# Tuning a minibinder against a mushroom lectin domain

The target is a ricin B lectin domain-containing protein from the mushroom Agaricus bisporus, and the binder is an 86-residue minibinder.

Target sequence: MIITHTAMAQSQWLTNGTFLIASRTNGNQVLAVQDGRLTTGVSIVVTNTQSTQNGAAIWSYHFDNMLINKRSGLALSVRRINATSGVSPGTKVVQEHINTNPTGMVQEWNYFAATGQIHPSFAGDSCITAGSQLNRGVATIERCVAGRVEQSWTVVALPS

Starting design: MKLIKSFEFEFEGKKYTVNVYQKPGKKDTLYLIVTQDGGHMPIFIKVKKGNVEFQEASEELLKAILKEVKKNLKTPEEIYFIKLFA

Here is the predicted structure of the unmutated complex.
């Protein structure tokens, strides 16, 4: 058997409208701003869709791969280790103001529907990972592991 | 993205902050992020020559924003971008 890969996968966000980012570990759990809070630095968590209110689990795609929370107006973000690369495994996913200075935040994300993985645009071996109930569902960046369901997400379009 | 210009203006009694960005390697595109006080969803505008994409704004507000951006792109470093607003 000969397996050949000649094409790079393209990021597959819904670029129009709004959506949920549902965990494939449990179809009723989605990425949301913890407690619907409006402030910077607040964790992004996996939580029950019935527990979210006022748009805290609703995201939209803007510009080149930024995800903006409908409730807070803040961007899905992870703090960088350094200016050029480097997101340390275990780093919490948070919301922050859109930061166009490359030394501060990772705010551009690629989504690949076949694996369900969500990567920083510059770090294809790092994956948004669903938090456990013991950590109140806090999402983190972790090294990507093929087939790891906690790193597998479905983008669910919402009616306009 | 590199911030090129930041300014405020008022439209219909509301104050807006306009941030104008360029992304390295995309010299034919400006990215506008327009905010209000009070936790509102930002207005996102992508300007290319002959094409404007926007979300979260009325056409009237969009026209006002674009007019203000053109007014505010006046320095030698900024004049290069005026061609995008043809």
């Amino acid at each position: 058997m000969i397996i050949t890969h000649t094409a790079m996968a393209q990021s597959q966000w819904l670029t129009n409208g709004t959506f949920l980012i549902a965990s494939r570990t449990n179809g009723n759990q989605v990425l949301a701003v913890q407690d619907g809070r409006l402030t910077t630095g607040v964790s992004i968590v996996v939580t029950n869709t019935q527990s979210t209110q006022n748009g805290a689990a609703i995201w939209s795609y803007h510009f080149d791969n930024m995800l903006i929370n409908k409730r807070s107006g803040l961007a899905l973000s992870v703090r960088r280790i350094n200016a050029t690369s480097g997101v340390s495994p275990g780093t919490k996913v948070v919301q922050e103001h859109i930061n166009t200075n490359p030394t501060g935040m990772v705010q551009e994300w690629n989504y690949f529907a076949a694996t369900g993985q969500i990567h920083p645009s510059f770090a294809g071996d790092s994956c948004i990972t669903a938090g456990s109930q013991l950590n109140r569902g806090v999402a983190t960046i972790e090294r990507c592991v093929a087939g790891r369901v906690e790193q597998s997400w479905t983008v669910v379009a919402l009616p306009s | 993205m590199k911030l090129i210009k930041s300014f405020e203006f008022e439209f219909e009694g509301k104050k807006y902050t306009v941030n104008v960005y360029q992304k390295p390697g995309k010299k034919d595109t400006l990215y506008l992020i327009v905010t209000q006080d009070g936790g509102h969803m930002p207005i996102f505008i992508k300007v290319k020559k002959g094409n404007v994409e926007f979300q979260e704004a009325s056409e009237e507000l969009l026209k006002a924003i674009l007019k203000e951006v053109k007014k505010n792109l006046k320095t030698p470093e900024e004049i290069y971008f005026i061609k995008l607003f043809a």

All structures and binding effects here are computed rather than measured, so they may be mistaken.

The starting design sets its strands and loops against a largely hydrophobic patch. Binder Tyr31, Ile33 and Phe44 gather around target Phe63, with Phe44 also reaching target His62, Ile68 and Ile98. Binder Met41 rests on target His62 and Ile68, and binder Pro42 on target Gly73. Binder Met1 and Tyr21 both lean against target Thr100.

Polar contacts complete the site. Salt bridges join binder Lys23 to target Asp64 and binder Glu56 to target Lys70, while binder Gln55 hydrogen-bonds to target His62.

Each mutant carries substitutions in the binder and is compared with its parent, the best design up to that point.

## 1. What does Met1→Glu + Phe44→Val do?

Prediction: affinity falls sharply, and the starting design remains the parent.

In the parent, Met1 lies against target Phe63 and Thr100, and Phe44 covers the hydrophobic patch. The mutant cannot be placed reliably on the target, so its contacts are unknown. Adding a charge while removing nonpolar surface may be costly, but neither substitution can be blamed alone.

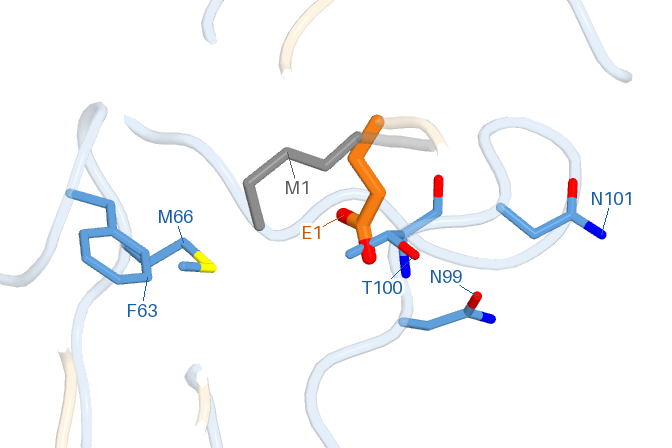
Met1→Glu laid onto the parent's pose, with the old side chain gray, the new one orange, and target Phe63, Met66, Thr100 and neighbors blue. The close-ups each come from a single predicted structure, whose polar contacts are dashed; a bond that most other predictions lack is treated as absent in the text.

## 2. How does Tyr21→Ala fare?

Prediction: the substitution is expected to help, and this mutant becomes the parent.

On the binder's second strand, the tyrosine presses against target Thr100, whereas alanine only grazes it. Binder Leu3 gains a backbone-to-backbone hydrogen bond with that threonine, binder Tyr31 gains a hydrogen bond to target Asp64, and binder Met1 reaches target Met66. Removing the ring plausibly lets the two backbones settle together.

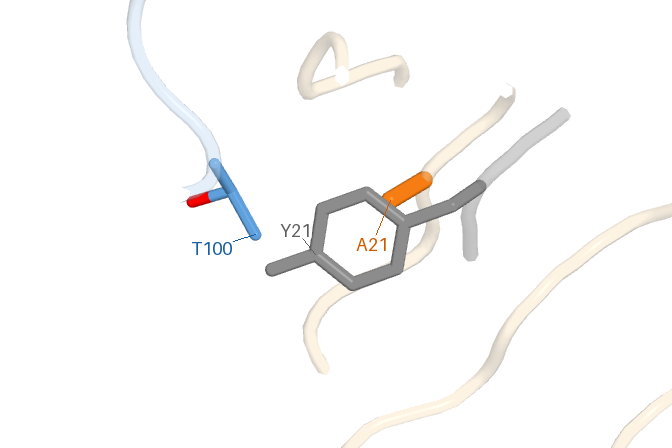
Tyr21→Ala beside target Thr100.

## 3. What happens with Gln55→Lys?

Prediction: affinity rises, and Lys55 is carried forward.

In the current parent, Gln55 on the fifth strand only brushes target Tyr61 and His62. Lysine hydrogen-bonds to the backbone of target Thr15 and Tyr61, and binder Lys46 gains contact with target Phe63. A long, flexible side chain ending in an ammonium group seems well suited to reaching those backbone oxygens.

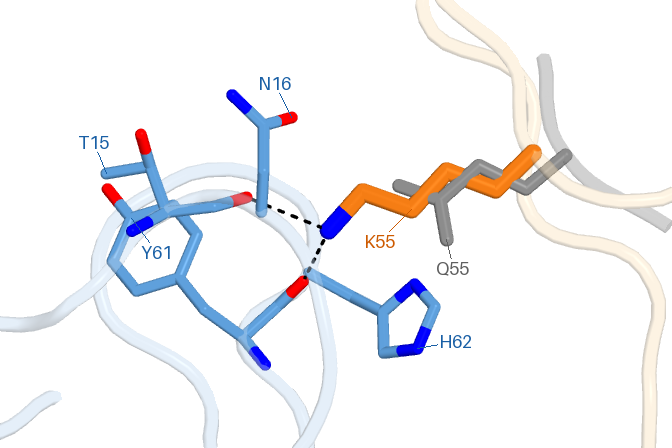
Gln55→Lys with target Thr15, Asn16, Tyr61 and His62.

## 4. What is the effect of Pro24→Glu?

Prediction: binding is greatly reduced, so the parent stays.

Neither side chain at this loop position holds a contact with the target, yet binder Met1 and Ile33 both lose target Phe63, while binder Phe44 picks up target Met66. Proline restricts the backbone, so it may shape the loop that carries binder Lys23. The contacts alone do not establish the cause.

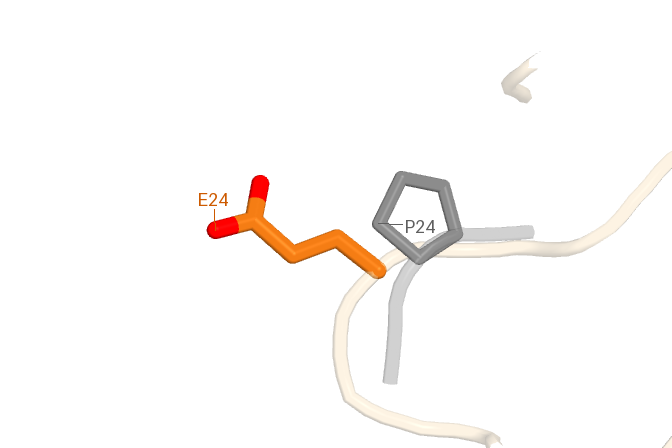
Pro24→Glu, with no target residue close enough to draw.

## 5. What about Met1→Asn + Ile45→Met?

Prediction: the pair is expected to hurt badly and is dropped.

Asn1 trades methionine's nonpolar contacts with target Phe63 and Met66 for a hydrogen bond to target Asp64. On the fourth strand, position 45 loses its faint contact with target Phe63. Some packing appears elsewhere, but binder Leu3 loses its backbone bond to target Thr100, and binder Lys26 and Lys46 lose their salt bridges to target Asp64. These losses probably outweigh the gains, though either substitution could be responsible.

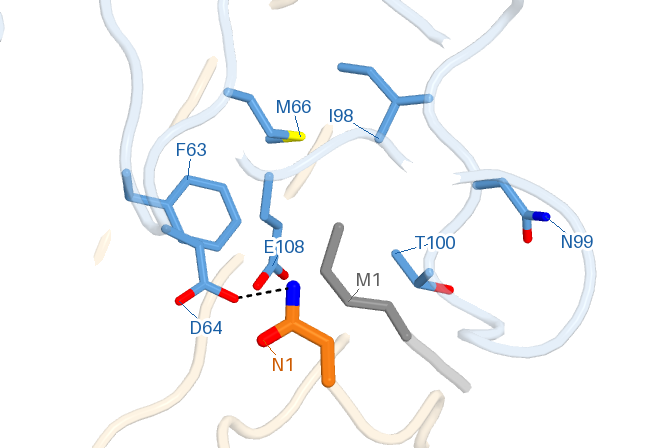
Met1→Asn among target residues including Phe63, Asp64, Met66 and Thr100.

## 6. How does Ala21→Arg + Lys55→Ile compare?

Prediction: affinity falls steeply, and neither substitution is kept.

Arg21 hydrogen-bonds to the backbone of target Asn99, but the binder shifts, losing the bond from its Leu3 to target Thr100 and the salt bridge from its Lys23 to target Glu108. Ile55 cannot make lysine's hydrogen bonds and merely skims target His62. Renewed bulk at 21 and a missing donor at 55 could both contribute.

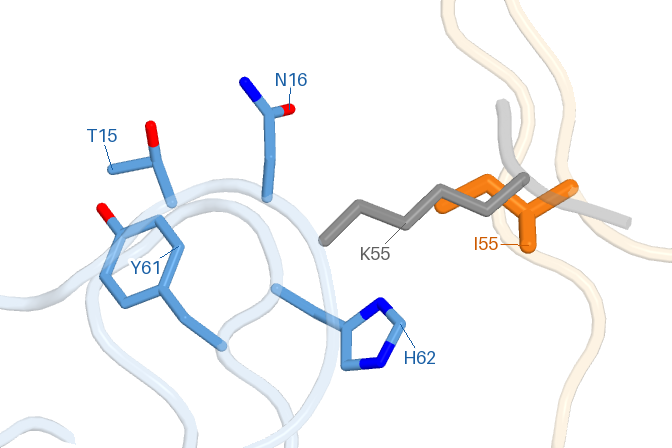
Lys55→Ile near target Thr15, Asn16, Tyr61 and His62.

## 7. What does Glu56→Asp change?

Prediction: binding is much reduced, and Glu56 stays.

In the parent, this loop glutamate makes only light contact with target Lys70. Aspartate, one carbon shorter, grazes target His62 instead. Binder Met41 and Phe44 gain contacts, but binder Met1 and Ile33 come away from target Phe63. Since the charge is the same, reach or loop geometry may matter, although such faint local contacts hardly explain so large an effect.

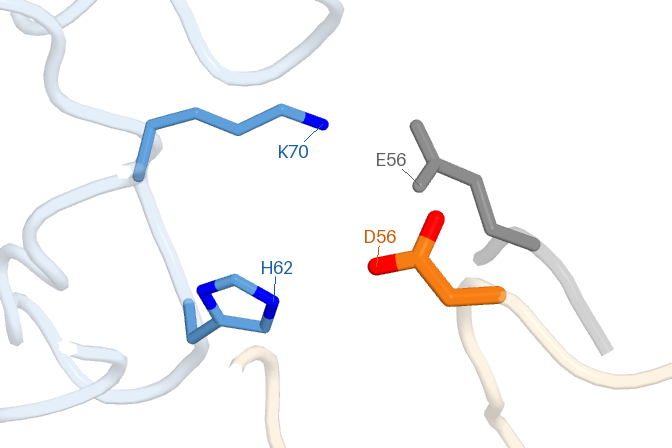
Glu56→Asp with target His62 and Lys70.

## 8. What follows from Lys23→Asn + Lys26→Asn?

Prediction: affinity falls a long way, so both lysines remain.

These loop lysines form salt bridges with target Asp64, and Lys23 also pairs with target Glu108. Asn23 manages a hydrogen bond to the aspartate, while Asn26 has no lasting contact. Binder Lys46 also loses its salt bridge, and Lys55 its bonds to the target backbone. Short, neutral amides appear to be poor replacements for positive charge beside this acidic area.

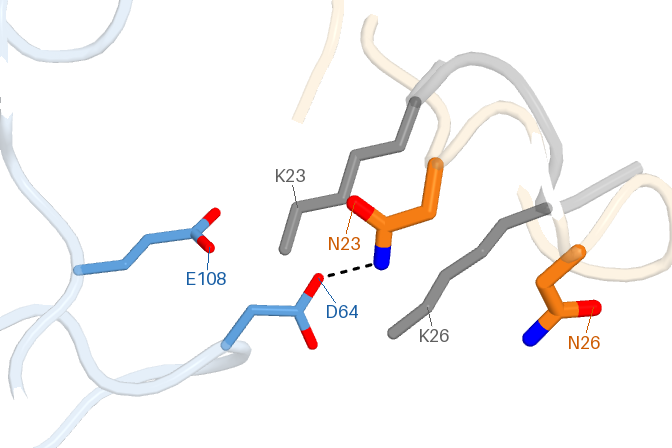
Lys23→Asn + Lys26→Asn with target Asp64 and Glu108.

## 9. How does Tyr31→Phe fare?

Prediction: the substitution is expected to hurt, and the parent stands.

Tyr31, on the third strand, lies against target Phe63 and Asp64 and hydrogen-bonds to the latter. Phenylalanine lacks the hydroxyl and keeps only the contact with the target's ring. Binder Lys46 also loses target Phe63, although binder Met1 and Lys23 gain hydrogen bonds. The likely lesson is that tyrosine serves an aromatic and an acidic neighbor at once.

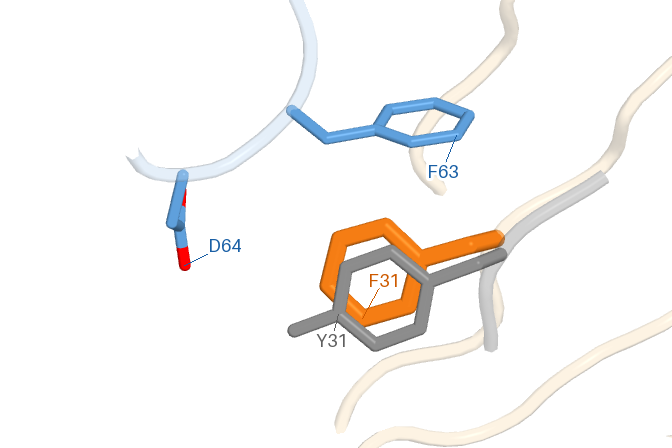
Tyr31→Phe beside target Phe63 and Asp64.

## 10. What happens with Lys55→Phe?

Prediction: binding is strongly reduced, and Lys55 is retained.

Phenylalanine gives up the hydrogen bonds to the backbone of target Thr15 and Tyr61 and finds no stable contact in return. Binder Met1, Tyr31 and Lys46 each lose some packing as well. Together with the glutamine and isoleucine versions, this suggests that position 55 needs both reach and a hydrogen-bond donor.

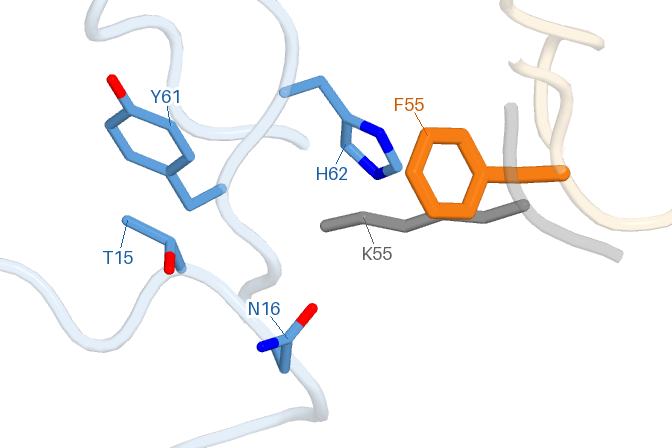
Lys55→Phe with target Thr15, Asn16, Tyr61 and His62.

## 11. What does Asn19→Asp do?

Prediction: binding is essentially unchanged, and the parent stays.

Position 19 is on the second strand, and neither side chain engages the target consistently. The added negative charge apparently has little to attract or repel there.

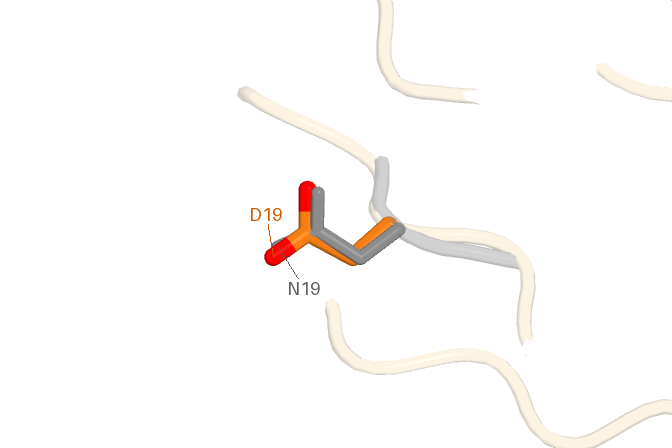
Asn19→Asp, with no target residue near enough to show.

## 12. What about His40→Asn + Phe44→Thr?

Prediction: binding is improved, and both substitutions enter the parent.

Loop position 40 stays in light contact with target Arg71, Ser72 and Gly73. On the fourth strand, Thr44 gives up phenylalanine's reach to target Ile68 and Ile98, but still sits against target His62 and Phe63 and adds a hydrogen bond to the histidine.

Binder Pro42 now covers target Ile68, and binder Met41 meets target Lys70. Meanwhile, binder Met1 moves from target Phe63 and Met66 to Thr100, and binder Lys26 loses its salt bridge. A smaller, polar residue at 44 may let the neighboring loop close in, but this mutant does not separate the two substitutions.

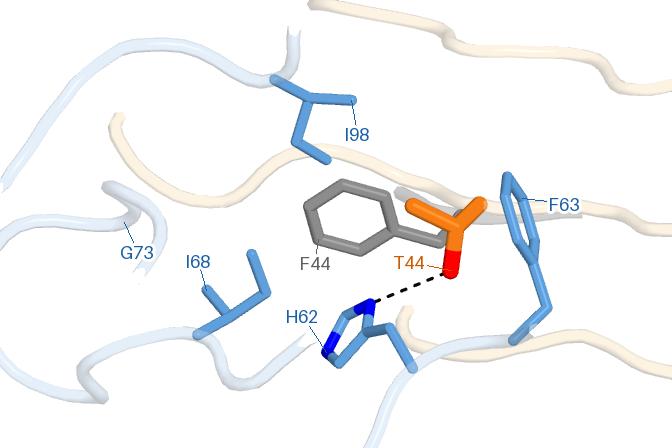
Phe44→Thr with target His62, Phe63, Ile68, Gly73 and Ile98.

## 13. What is the effect of Lys2→Arg?

Prediction: affinity holds about level, and Lys2 stays.

Both side chains on the first strand make only glancing contact with target Thr100. The substitution keeps the positive charge and adds no interaction.

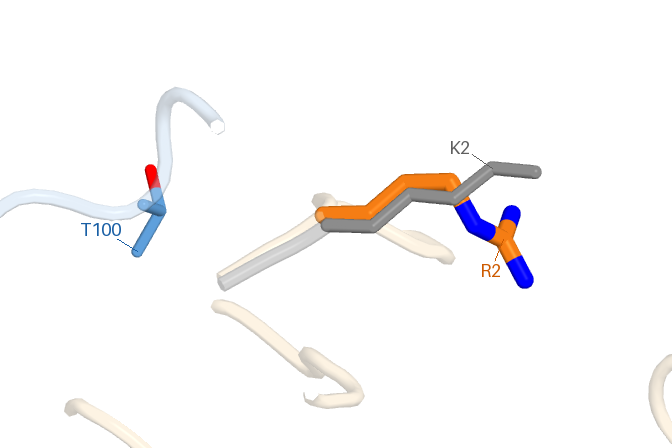
Lys2→Arg near target Thr100.

## 14. How does Thr44→Phe + Ile82→Ala compare?

Prediction: affinity falls, so the parent is kept.

Phe44 regains target Ile68 and Ile98 but forfeits the hydrogen bond to target His62. Binder Met1 and Lys26 recover their earlier contacts, while binder Pro42 loses both target isoleucines and binder Met41 loses target Lys70. Position 82, in the second helix, has no lasting target contact in either form. This points to threonine as the better fit at 44, though Ala82 could affect the binder's own fold.

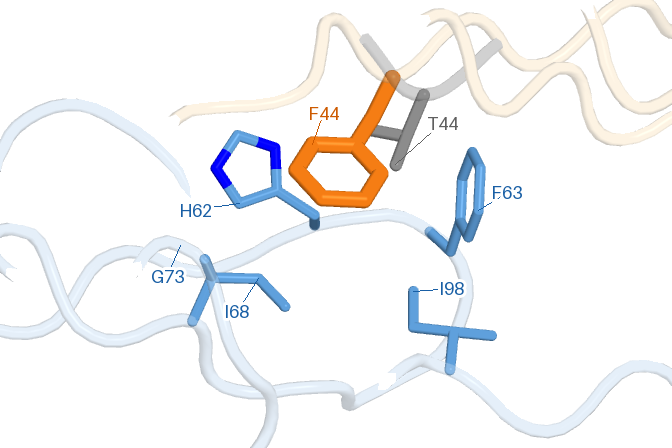
Thr44→Phe among target His62, Phe63, Ile68, Gly73 and Ile98.

## 15. What does Lys83→Tyr change?

Prediction: little difference in binding is expected, and the substitution is not kept.

Neither residue at this second-helix position settles against the target, so the new aromatic ring adds nothing evident to the interface.

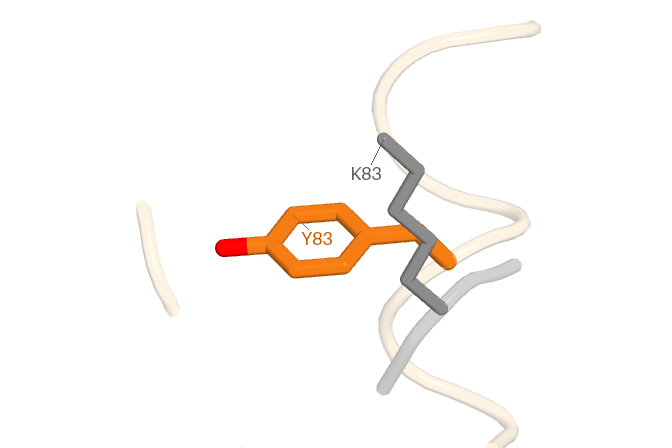
Lys83→Tyr, with no target residue within drawing range.

## 16. How does Asp37→Glu fare?

Prediction: affinity stays about the same, and the parent stands.

This loop residue keeps its charge and grows by one carbon. At either length, it finds no regular partner on the target.

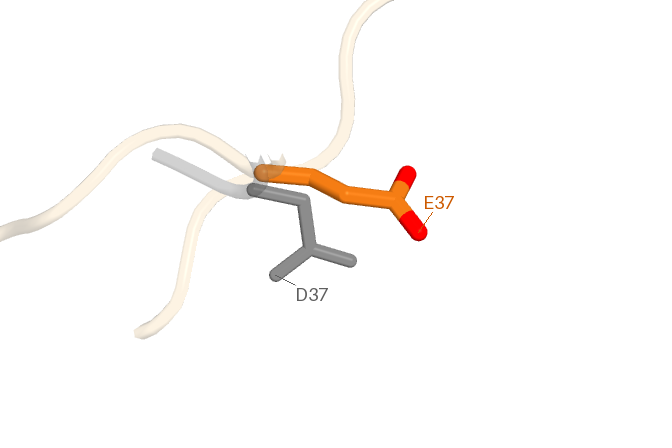
Asp37→Glu, with no target residue close enough to appear.

## 17. What happens with Phe81→Tyr + Ile82→Ser?

Prediction: binding is roughly unchanged, and neither substitution is carried forward.

Both make the second helix more polar, and neither position engages the target before or after. Tolerance of serine at 82 supports, without proving, the idea that position 44 drives the loss in mutant 14.

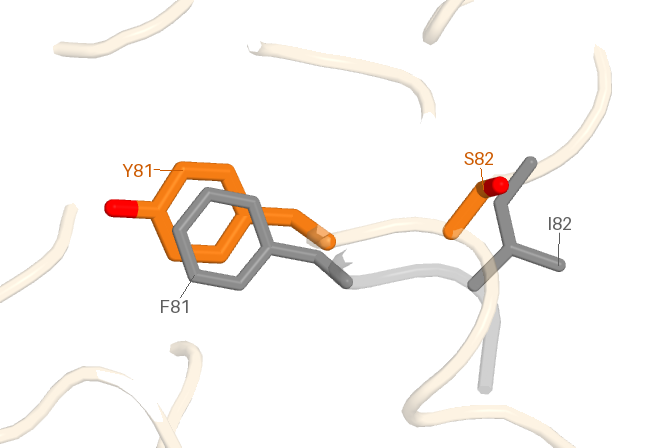
Phe81→Tyr + Ile82→Ser, with no target residue near enough to draw.

## The final design

The best design is mutant 12, which carries Tyr21→Ala + His40→Asn + Phe44→Thr + Gln55→Lys. Its predicted binding is much improved over the start, and its interface is modelled with confidence.

Final sequence: MKLIKSFEFEFEGKKYTVNVAQKPGKKDTLYLIVTQDGGNMPITIKVKKGNVEFKEASEELLKAILKEVKKNLKTPEEIYFIKLFA

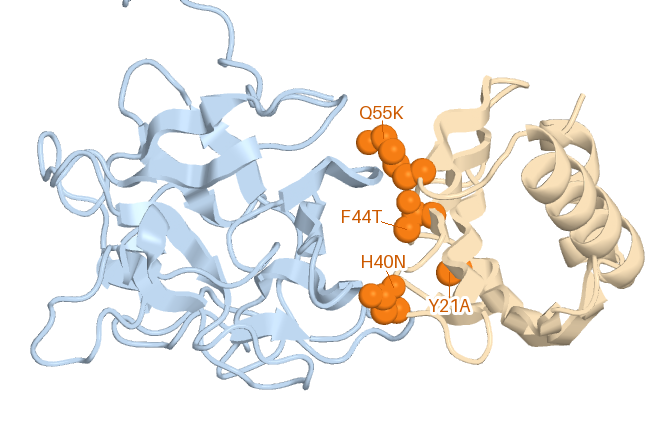
The final complex, with the target pale blue, the binder pale orange, and side chains that differ from the start as orange spheres.

## What this target wants from a binder

The predictions favor nonpolar cover over target Phe63, Ile68 and Ile98, supplied by binder Tyr31, Ile33, Met41 and Pro42. At binder position 44, they lean toward a small side chain that can hydrogen-bond to target His62, as threonine does in the design that also carries Asn40.

Around that patch, they favor well-placed polar groups. Binder Lys23 and Lys46 and the Tyr31 hydroxyl meet target Asp64, with Lys23 also reaching target Glu108. Binder Lys55 bonds to the backbone of target Thr15 and Tyr61, and binder Glu56 pairs with target Lys70. A small residue at 21 appears to leave room for the backbone bond between binder Leu3 and target Thr100.

The predictions argue against hydrophobic residues at binder position 55, removing the Tyr31 hydroxyl, shortening Glu56, neutralizing Lys23 and Lys26 together, or swapping Pro24 for glutamate. Polar replacements for Met1 also fare poorly, though only paired substitutions test them. The substitutions at binder positions 2, 19, 37 and 81 to 83 offer no predicted gain, so the more promising places to work are those that face the target.